# Designing an antibody Fv against a putative pterin-4-alpha-carbinolamine dehydratase

The target is a putative bacterial pterin-4-alpha-carbinolamine dehydratase: MKPTKLNLQEIDLRMLELNTATDQSWQLQGDKLTATYKFSDFPQAFAFMTAVAIHAEKINHHPDWSNAYNKVSFSLSTHEIGGISNLDFVLAEEIRKLAEVFSCN

Starting Fv, numbered sequentially along each chain: VH: DVQLVESGGGLVQPGGSRKLSCSASGFTYDYYQAHWVRQAPEKGLEWVAYILQLSGTGYYADTVKGRFTISRDDPKNTLFLQMTSLRSEDTAMYYCVRFVPGPNGKIRAFWGQGTTLTVSS VL: DIVMTQATSSVPVTPGESVSISCRSSKSVLPSSGKTYLYWFLQRPGQSPQLLIYRVSKRASGVPDRFSGSGSGTAFTLTISRLEAEDVGVYYCMQQDLVILTFGAGTKLELK

A model of the two together, with the target as the first chain:
Amino acid sequence: MKPTKLNLQEIDLRMLELNTATDQSWQLQGDKLTATYKFSDFPQAFAFMTAVAIHAEKINHHPDWSNAYNKVSFSLSTHEIGGISNLDFVLAEEIRKLAEVFSCN
Amino acid sequence: DVQLVESGGGLVQPGGSRKLSCSASGFTYDYYQAHWVRQAPEKGLEWVAYILQLSGTGYYADTVKGRFTISRDDPKNTLFLQMTSLRSEDTAMYYCVRFVPGPNGKIRAFWGQGTTLTVSS
Amino acid sequence: DIVMTQATSSVPVTPGESVSISCRSSKSVLPSSGKTYLYWFLQRPGQSPQLLIYRVSKRASGVPDRFSGSGSGTAFTLTISRLEAEDVGVYYCMQQDLVILTFGAGTKLELK
């Protein structure tokens, strides 16, 4: 799937659906889609990251992210278009679904 | 503490115009939904309008579409409702409300105290 | 267009009892997330509404556990166990379909 740059209204609607469906808030900071997920412990956070990594490889779209103990922070954007693309939201939606499988607080 | 304060109501003649304001203080959320909701005397709640945060696109209930315009001034953290061609059925308490995805995964809703619009000849 | 129906407009109640309030949607709205965006609000006399329940069954911050929500598809229920006198007021259900919000007409709980 090739990245498509989204206009402001498209981003608005995608953000609304994403944030209404999840207990964790996604934010738009500059050209980046950001969120932090908190898990019960480090093994749950790491297992979650492993699952995300497998999915990111399947769609050839990888997050900028970090982990501190039970927290996983995401900063999604699409370098080749200089902003937020449909792929950033595809990945964010999978992150949401995967977080529901692991003990996310 | 978060506080939403509506203003600009009062008595207006049918066919008249009025602009309502809602000022937010202590509100530091990056993402939220901003709506107007009204309540006619002794009636239930009616959703009126929603403004998208980035594009500023407004959505409206059928009962007000074409007559009302939602807008905002982000530096002033203020939401507006411009009303024209007012009718007696627009008489209501008007609330601004913000929905946020909250910390710890719980949604929060902040409501103002409301401002009363009376449309009467 | 969605219509939200609260068939009972008023319910006389006594503190300590359990009471249920029903809400029915004219059609099922199920976005791609698979979650129904169904809310319950309480408006106490002379006050602005307050959020009690979101996504059918999740309690908002600060809401006591005697409030619970349930349902699926087109039929939803708010249950108040061990009702307290301060629980009187008007209860509204609301469904969000993306950018469109639709309230029910309300169900008033009042002391016998």

All structures and binding outcomes here are computed predictions, not measurements.

## Step 1: heavy Y50F

Heavy Y50F leaves predicted binding about unchanged from the starting design, which serves as the first reference. Either ring rests against target L16, so the tyrosine hydroxyl appears to add little to this hydrophobic contact. The swap is not kept.

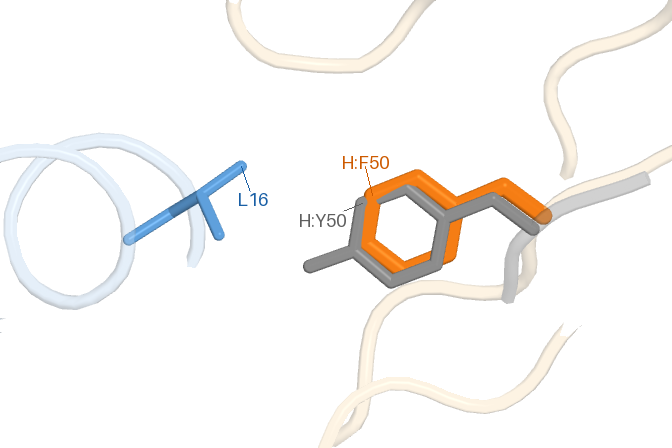
Heavy Y50F beside target L16, with the old side chain in gray, the new one in orange and the target in blue. In every panel, a dashed line is a polar contact in that particular model; the discussion ignores those that don't recur across predictions.

## Step 2: heavy S55G and heavy G102L

With heavy S55G and G102L, computed binding goes down sharply. Heavy S55 lies against target L8 and Q9 and hydrogen-bonds to target D12 through side chain and backbone; glycine holds no lasting contact. Heavy G102 grazes target D23, while leucine only brushes target N19, T20 and A21.

The Fv also adopts a different pose. Lost hydrogen bonds or added bulk in CDR-H3 could be responsible, and both swaps are dropped.

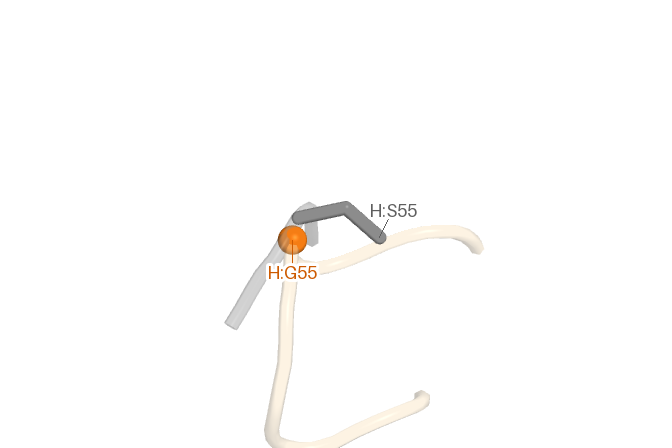
Heavy S55G, with the old binder overlaid on the new pose and no target residue near enough to draw.

## Step 3: light K35Y

Light K35Y is predicted to strengthen binding. The lysine touches target A21 and forms a salt bridge with target E100, but also sits near the positive charge of target R96. Tyrosine lies against both R96 and E100, plausibly offering a broad surface without the repulsion.

Nearby, light Y37 gains a hydrogen bond to target R96 and heavy I107 meets target A21, although light R55 loses its salt bridge to target D23. This design becomes the reference.

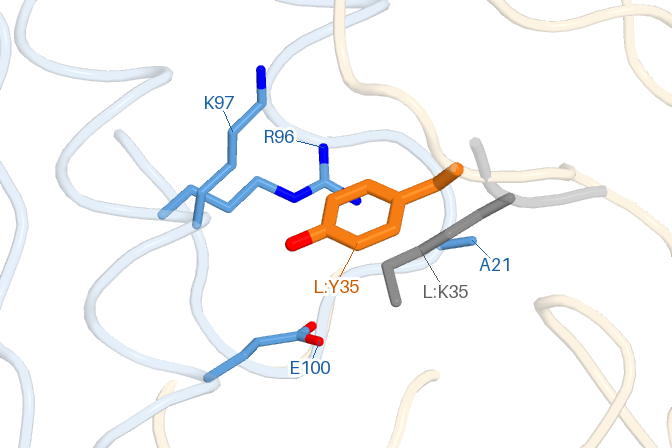
Light K35Y with target A21, R96, K97 and E100.

## Step 4: heavy I107Y and light Y54T

The pair heavy I107Y and light Y54T scores above the reference. Where heavy I107 contacts only target A21, tyrosine covers T20 as well and makes a backbone hydrogen bond to target D23. Light T54, in the framework, gives up the old tyrosine's hydrogen bond to D23 and most of its contact with A21.

The contacts suggest that the larger heavy-chain ring outweighs this loss, but neither swap is tested alone. Both are carried forward.

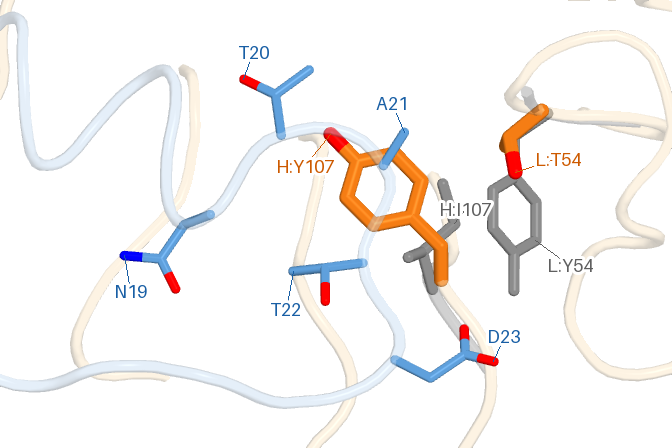
Heavy I107Y and light Y54T along target N19, T20, A21, T22 and D23.

## Step 5: light Y35K

Predicted binding is reduced by the reversal light Y35K. Lysine recovers its salt bridge with target E100, along with its unfavorable closeness to target R96. Hydrogen bonds from heavy Q33 to target T20 and between the backbones of heavy G102 and target T22 disappear. Tyrosine is thus preferred in two backgrounds, and it stays.

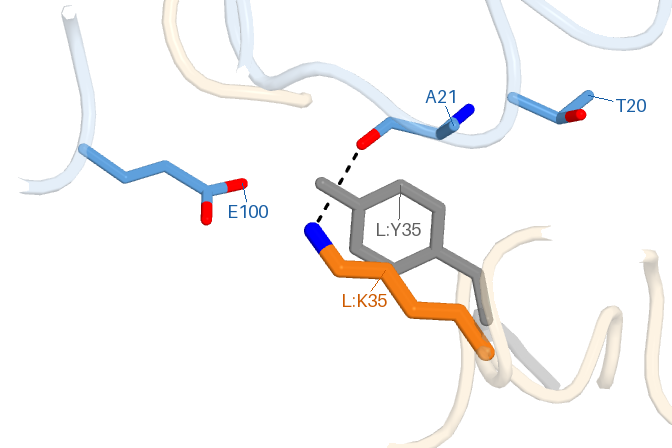
Light Y35K with target T20, A21 and E100, the old binder overlaid on the new pose.

## Step 6: light S32L and light Y39A

Together, light S32L and Y39A are predicted to weaken binding. Light S32 only skims target K97, whereas leucine settles against target E17. Alanine loses the faint contact of light Y39 with target T20 and A21, and heavy Y107 also comes away from A21.

Light Y39 may support neighboring side chains, or leucine may suit the charged patch poorly. Neither swap is kept.

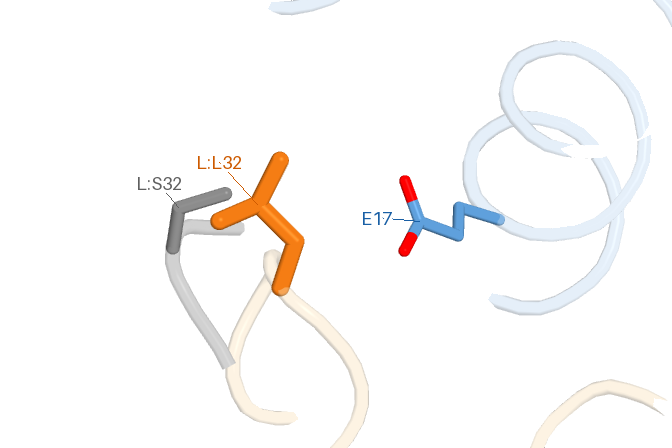
Light S32L beside target E17.

## Step 7: heavy Y31L and heavy Q33D

When heavy Y31L and Q33D are introduced, computed binding goes down. Heavy Y31 leans on target M15, and heavy Q33 lies against target L16 while hydrogen-bonding to target T20. Neither replacement keeps a stable contact. Both are shorter and probably fail to reach, and aspartate also brings a charge toward a hydrophobic surface. The reference stands.

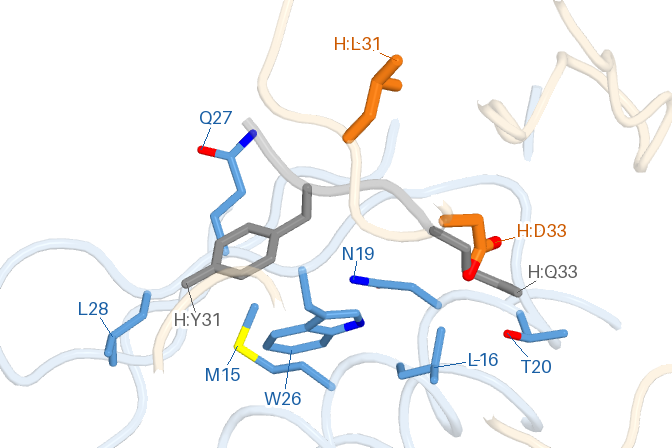
Heavy Y31L and Q33D with target residues including M15, L16, N19 and T20.

## Step 8: heavy Y59L and light S33W

Heavy Y59L with light S33W scores far below the reference. Leucine cannot make the hydrogen bond from heavy Y59 to target Q9. Tryptophan still touches target E17 but loses the hydrogen bonds of light S33 to target E17 and K97.

The pose shifts, and heavy Y50 leaves target L16. The indole may be too large for this site, though its effect cannot be separated from the loss at Q9. Both swaps are discarded.

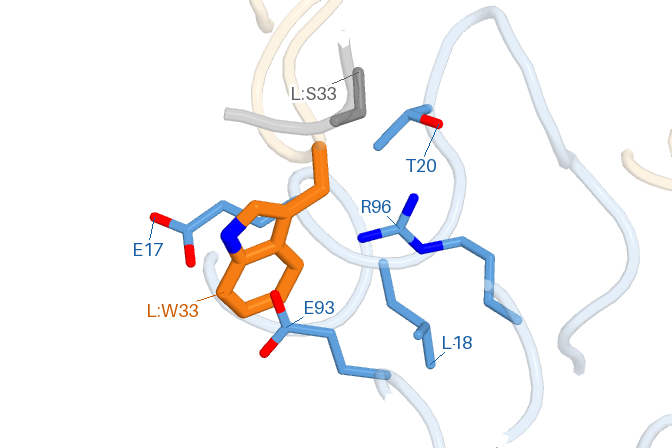
Light S33W with target E17, L18, T20, E93 and R96, the old binder overlaid on the new pose.

## Step 9: light S33N and light L98E

After light S33N and L98E, predicted binding is reduced. Asparagine exchanges the serine's hydrogen bonds to target E17 and K97 for a contact with target A21. Light L98 nestles against target L13 and L16, while glutamate hardly reaches L16. A carboxylate is likely a poor partner for these leucines, although either swap could contribute. Neither is adopted.

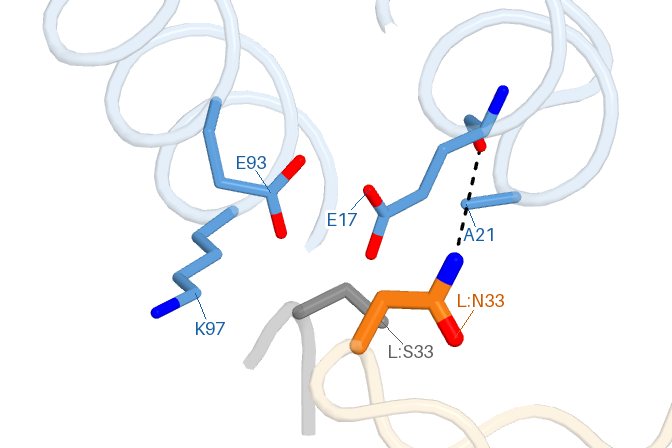
Light S33N with target E17, A21, E93 and K97.

## Step 10: light Y37N and light L98Y

Combining light Y37N and L98Y is predicted to weaken binding. The ring of light Y37 spans target E17, T20 and A21, but asparagine merely brushes T20. Tyrosine at light 98 keeps target L13 and loses L16, as heavy Q33 and Y50 also part from L16. Reduced coverage of that leucine is a plausible cause. The reference is retained.

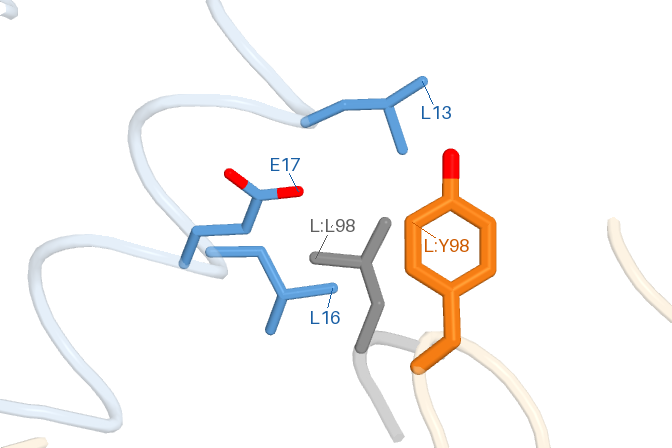
Light L98Y with target L13, L16 and E17.

## Step 11: light Q96S

Light Q96S alone sends computed binding down steeply. The glutamine has only glancing contact with target L16 and T20, and serine has none that persists, so direct contacts do not explain the size of the drop.

Heavy Y59, G102 and Y107 lose contacts with target Q9, T22 and A21, respectively, which suggests that light Q96 helps position the binding loops. It stays in place.

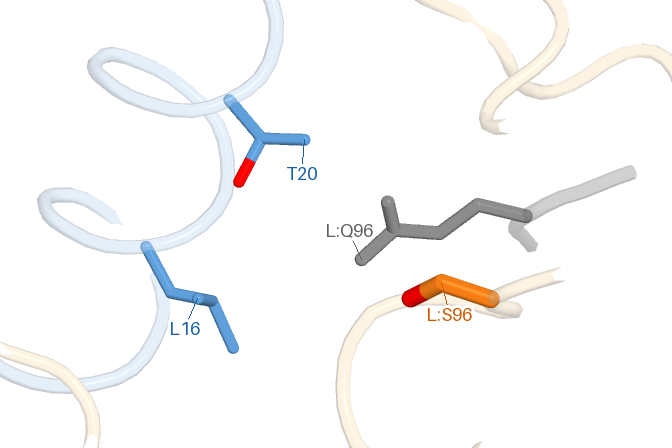
Light Q96S near target L16 and T20.

## Step 12: heavy Y107L and light S33D

With heavy Y107L and light S33D, predicted binding is greatly reduced. Leucine retains none of the hold that heavy Y107 has on target T20, A21 and D23. Aspartate loses the hydrogen bonds of light S33 and places a negative charge near target E17. The missing ring and charge repulsion are both reasonable explanations, and the swaps are dropped.

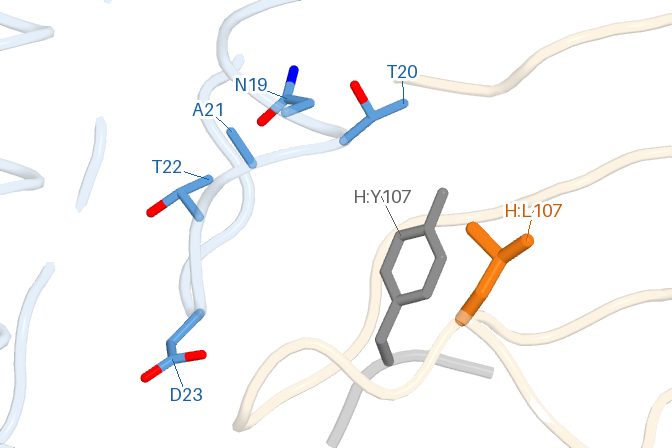
Heavy Y107L along target N19, T20, A21, T22 and D23.

## Step 13: heavy L52A and light T54S

Heavy L52A plus light T54S scores about level with the reference. Alanine keeps the leucine's contact with target D12 but not L13; heavy Y59 now meets target L13, perhaps compensating. Serine at light 54 gives up only a marginal contact with target A21. The smaller side chains seem tolerated, but are not carried forward.

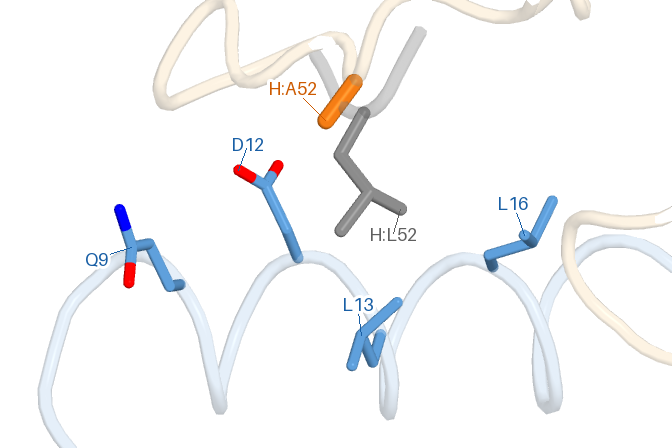
Heavy L52A with target Q9, D12, L13 and L16.

## Step 14: heavy L54D and light K58V

Heavy L54D and light K58V are predicted to weaken binding severely. Heavy L54 sits among target L8, I11, D12 and L28, with a backbone hydrogen bond to D12. Aspartate ends up near the like charges of target E17 and E93, in a different pose. Valine loses the slight contact of light K58 with target D23.

A mostly hydrophobic site bordered by an acid probably rejects aspartate, though that swap is not isolated. Neither is kept.

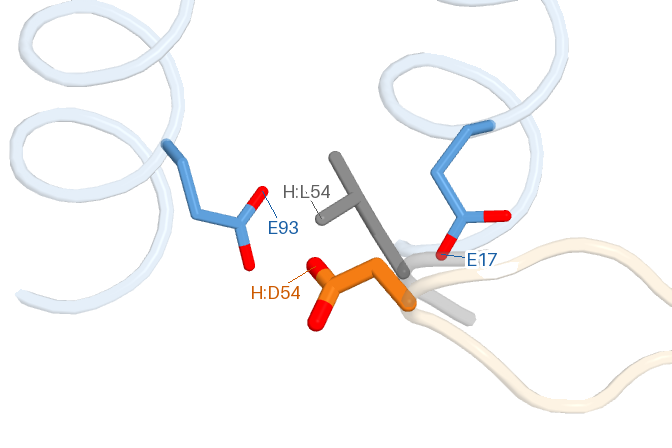
Heavy L54D with target E17 and E93, the old binder overlaid on the new pose.

## Step 15: heavy K106G and light T54Y

With heavy K106G and light T54Y, computed binding goes up. The restored light Y54 again rests on target A21 and hydrogen-bonds to target D23. Light Y37 regains its hydrogen bond to target R96, and light Y39 closes onto A21.

Heavy 106 only grazes target D23 as either lysine or glycine, so any benefit there may come through loop shape. The two swaps share the credit and enter the new reference.

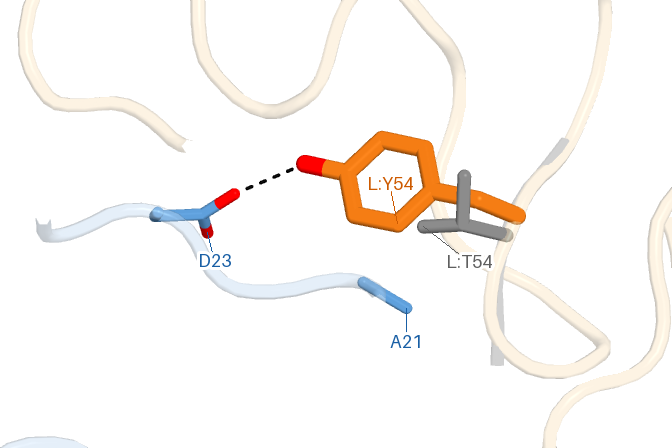
Light T54Y with target A21 and D23.

## Step 16: heavy D30N and light Y37N

Heavy D30N and light Y37N leave predicted binding essentially unchanged. Heavy N30 adds a hydrogen bond to the existing contact with target Q27. Light N37 keeps target T20 but loses A21 and the hydrogen bond to R96, and light Y35 lifts off target R96, K97 and E100. The gain may offset the losses, or these light-chain contacts may matter little here. The reference stands.

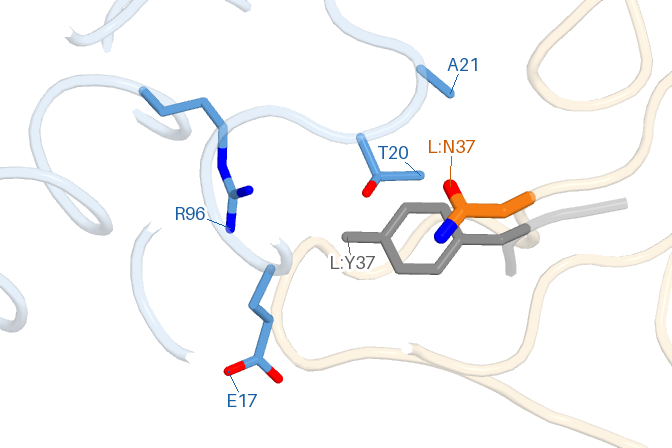
Light Y37N with target E17, T20, A21 and R96.

## Step 17: light S33A and light Y37F

The design with light S33A and Y37F scores about the same as the reference. Alanine loses the serine's backbone hydrogen bond to target K97. Phenylalanine preserves the ring contact with target T20 and A21 but cannot hydrogen-bond to target R96. These bonds appear dispensable in this background. Neither swap is adopted.

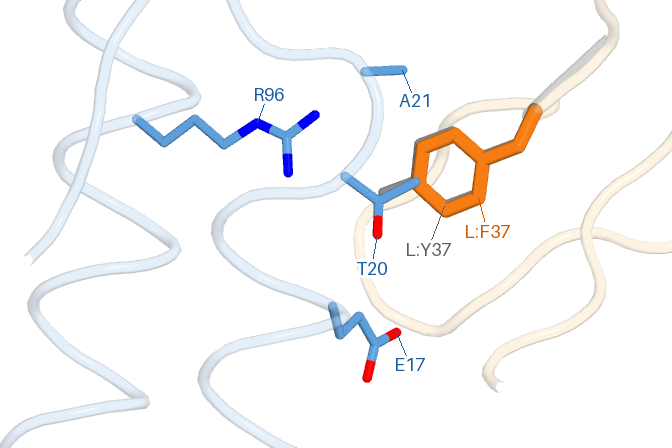
Light Y37F with target E17, T20, A21 and R96.

## Final design

The best design is the reference from step 15, which differs from the start by heavy K106G, heavy I107Y and light K35Y. It scores far above the starting Fv, and its interface is predicted with confidence.

Final sequence: VH: DVQLVESGGGLVQPGGSRKLSCSASGFTYDYYQAHWVRQAPEKGLEWVAYILQLSGTGYYADTVKGRFTISRDDPKNTLFLQMTSLRSEDTAMYYCVRFVPGPNGGYRAFWGQGTTLTVSS VL: DIVMTQATSSVPVTPGESVSISCRSSKSVLPSSGYTYLYWFLQRPGQSPQLLIYRVSKRASGVPDRFSGSGSGTAFTLTISRLEAEDVGVYYCMQQDLVILTFGAGTKLELK

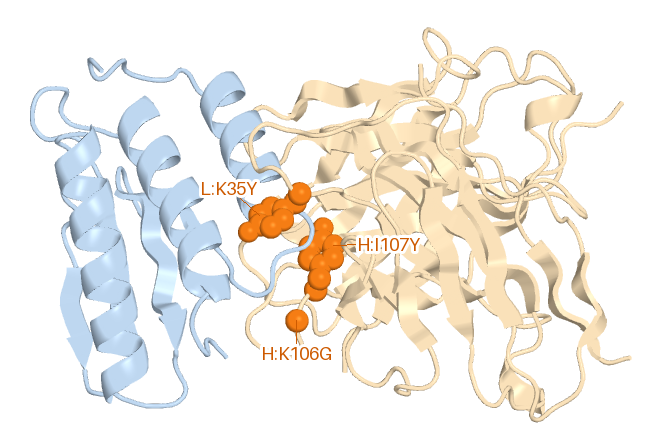
The whole final complex, with the target in pale blue, the binder in pale orange and side chains that differ from the start as orange spheres.

## What this target wants from a binder

Along the target helix from L8 to N19, the predictions favor hydrophobic cover edged with hydrogen bonds. Heavy L54 sits by target L8 and L28, while small, polar heavy S55 bonds to target D12 and heavy Y59 to target Q9. Heavy Y31 reaches target M15. Target L16 is covered by light L98, heavy Q33 and a ring at heavy 50, where tyrosine and phenylalanine do equally well.

At the target loop from T20 to D23, the favored design has tyrosines at heavy 107 and light 54, with glycines at heavy 102 and 106, although the evidence comes from paired swaps. Beside target R96 and E100, single swaps show a predicted preference for tyrosine over lysine at light 35. Light Q96 is worth keeping despite its scant contact. Heavy 52 and light 37 appear more permissive, and light 33 seems to accept alanine as well as serine.

The predictions disfavor designs that put acids at heavy 33, heavy 54 or light 98, place larger or acidic residues at light 33, or replace the tyrosines at heavy 31, 59 or 107 with leucine. Each of these was tried alongside another swap, so their individual costs remain uncertain.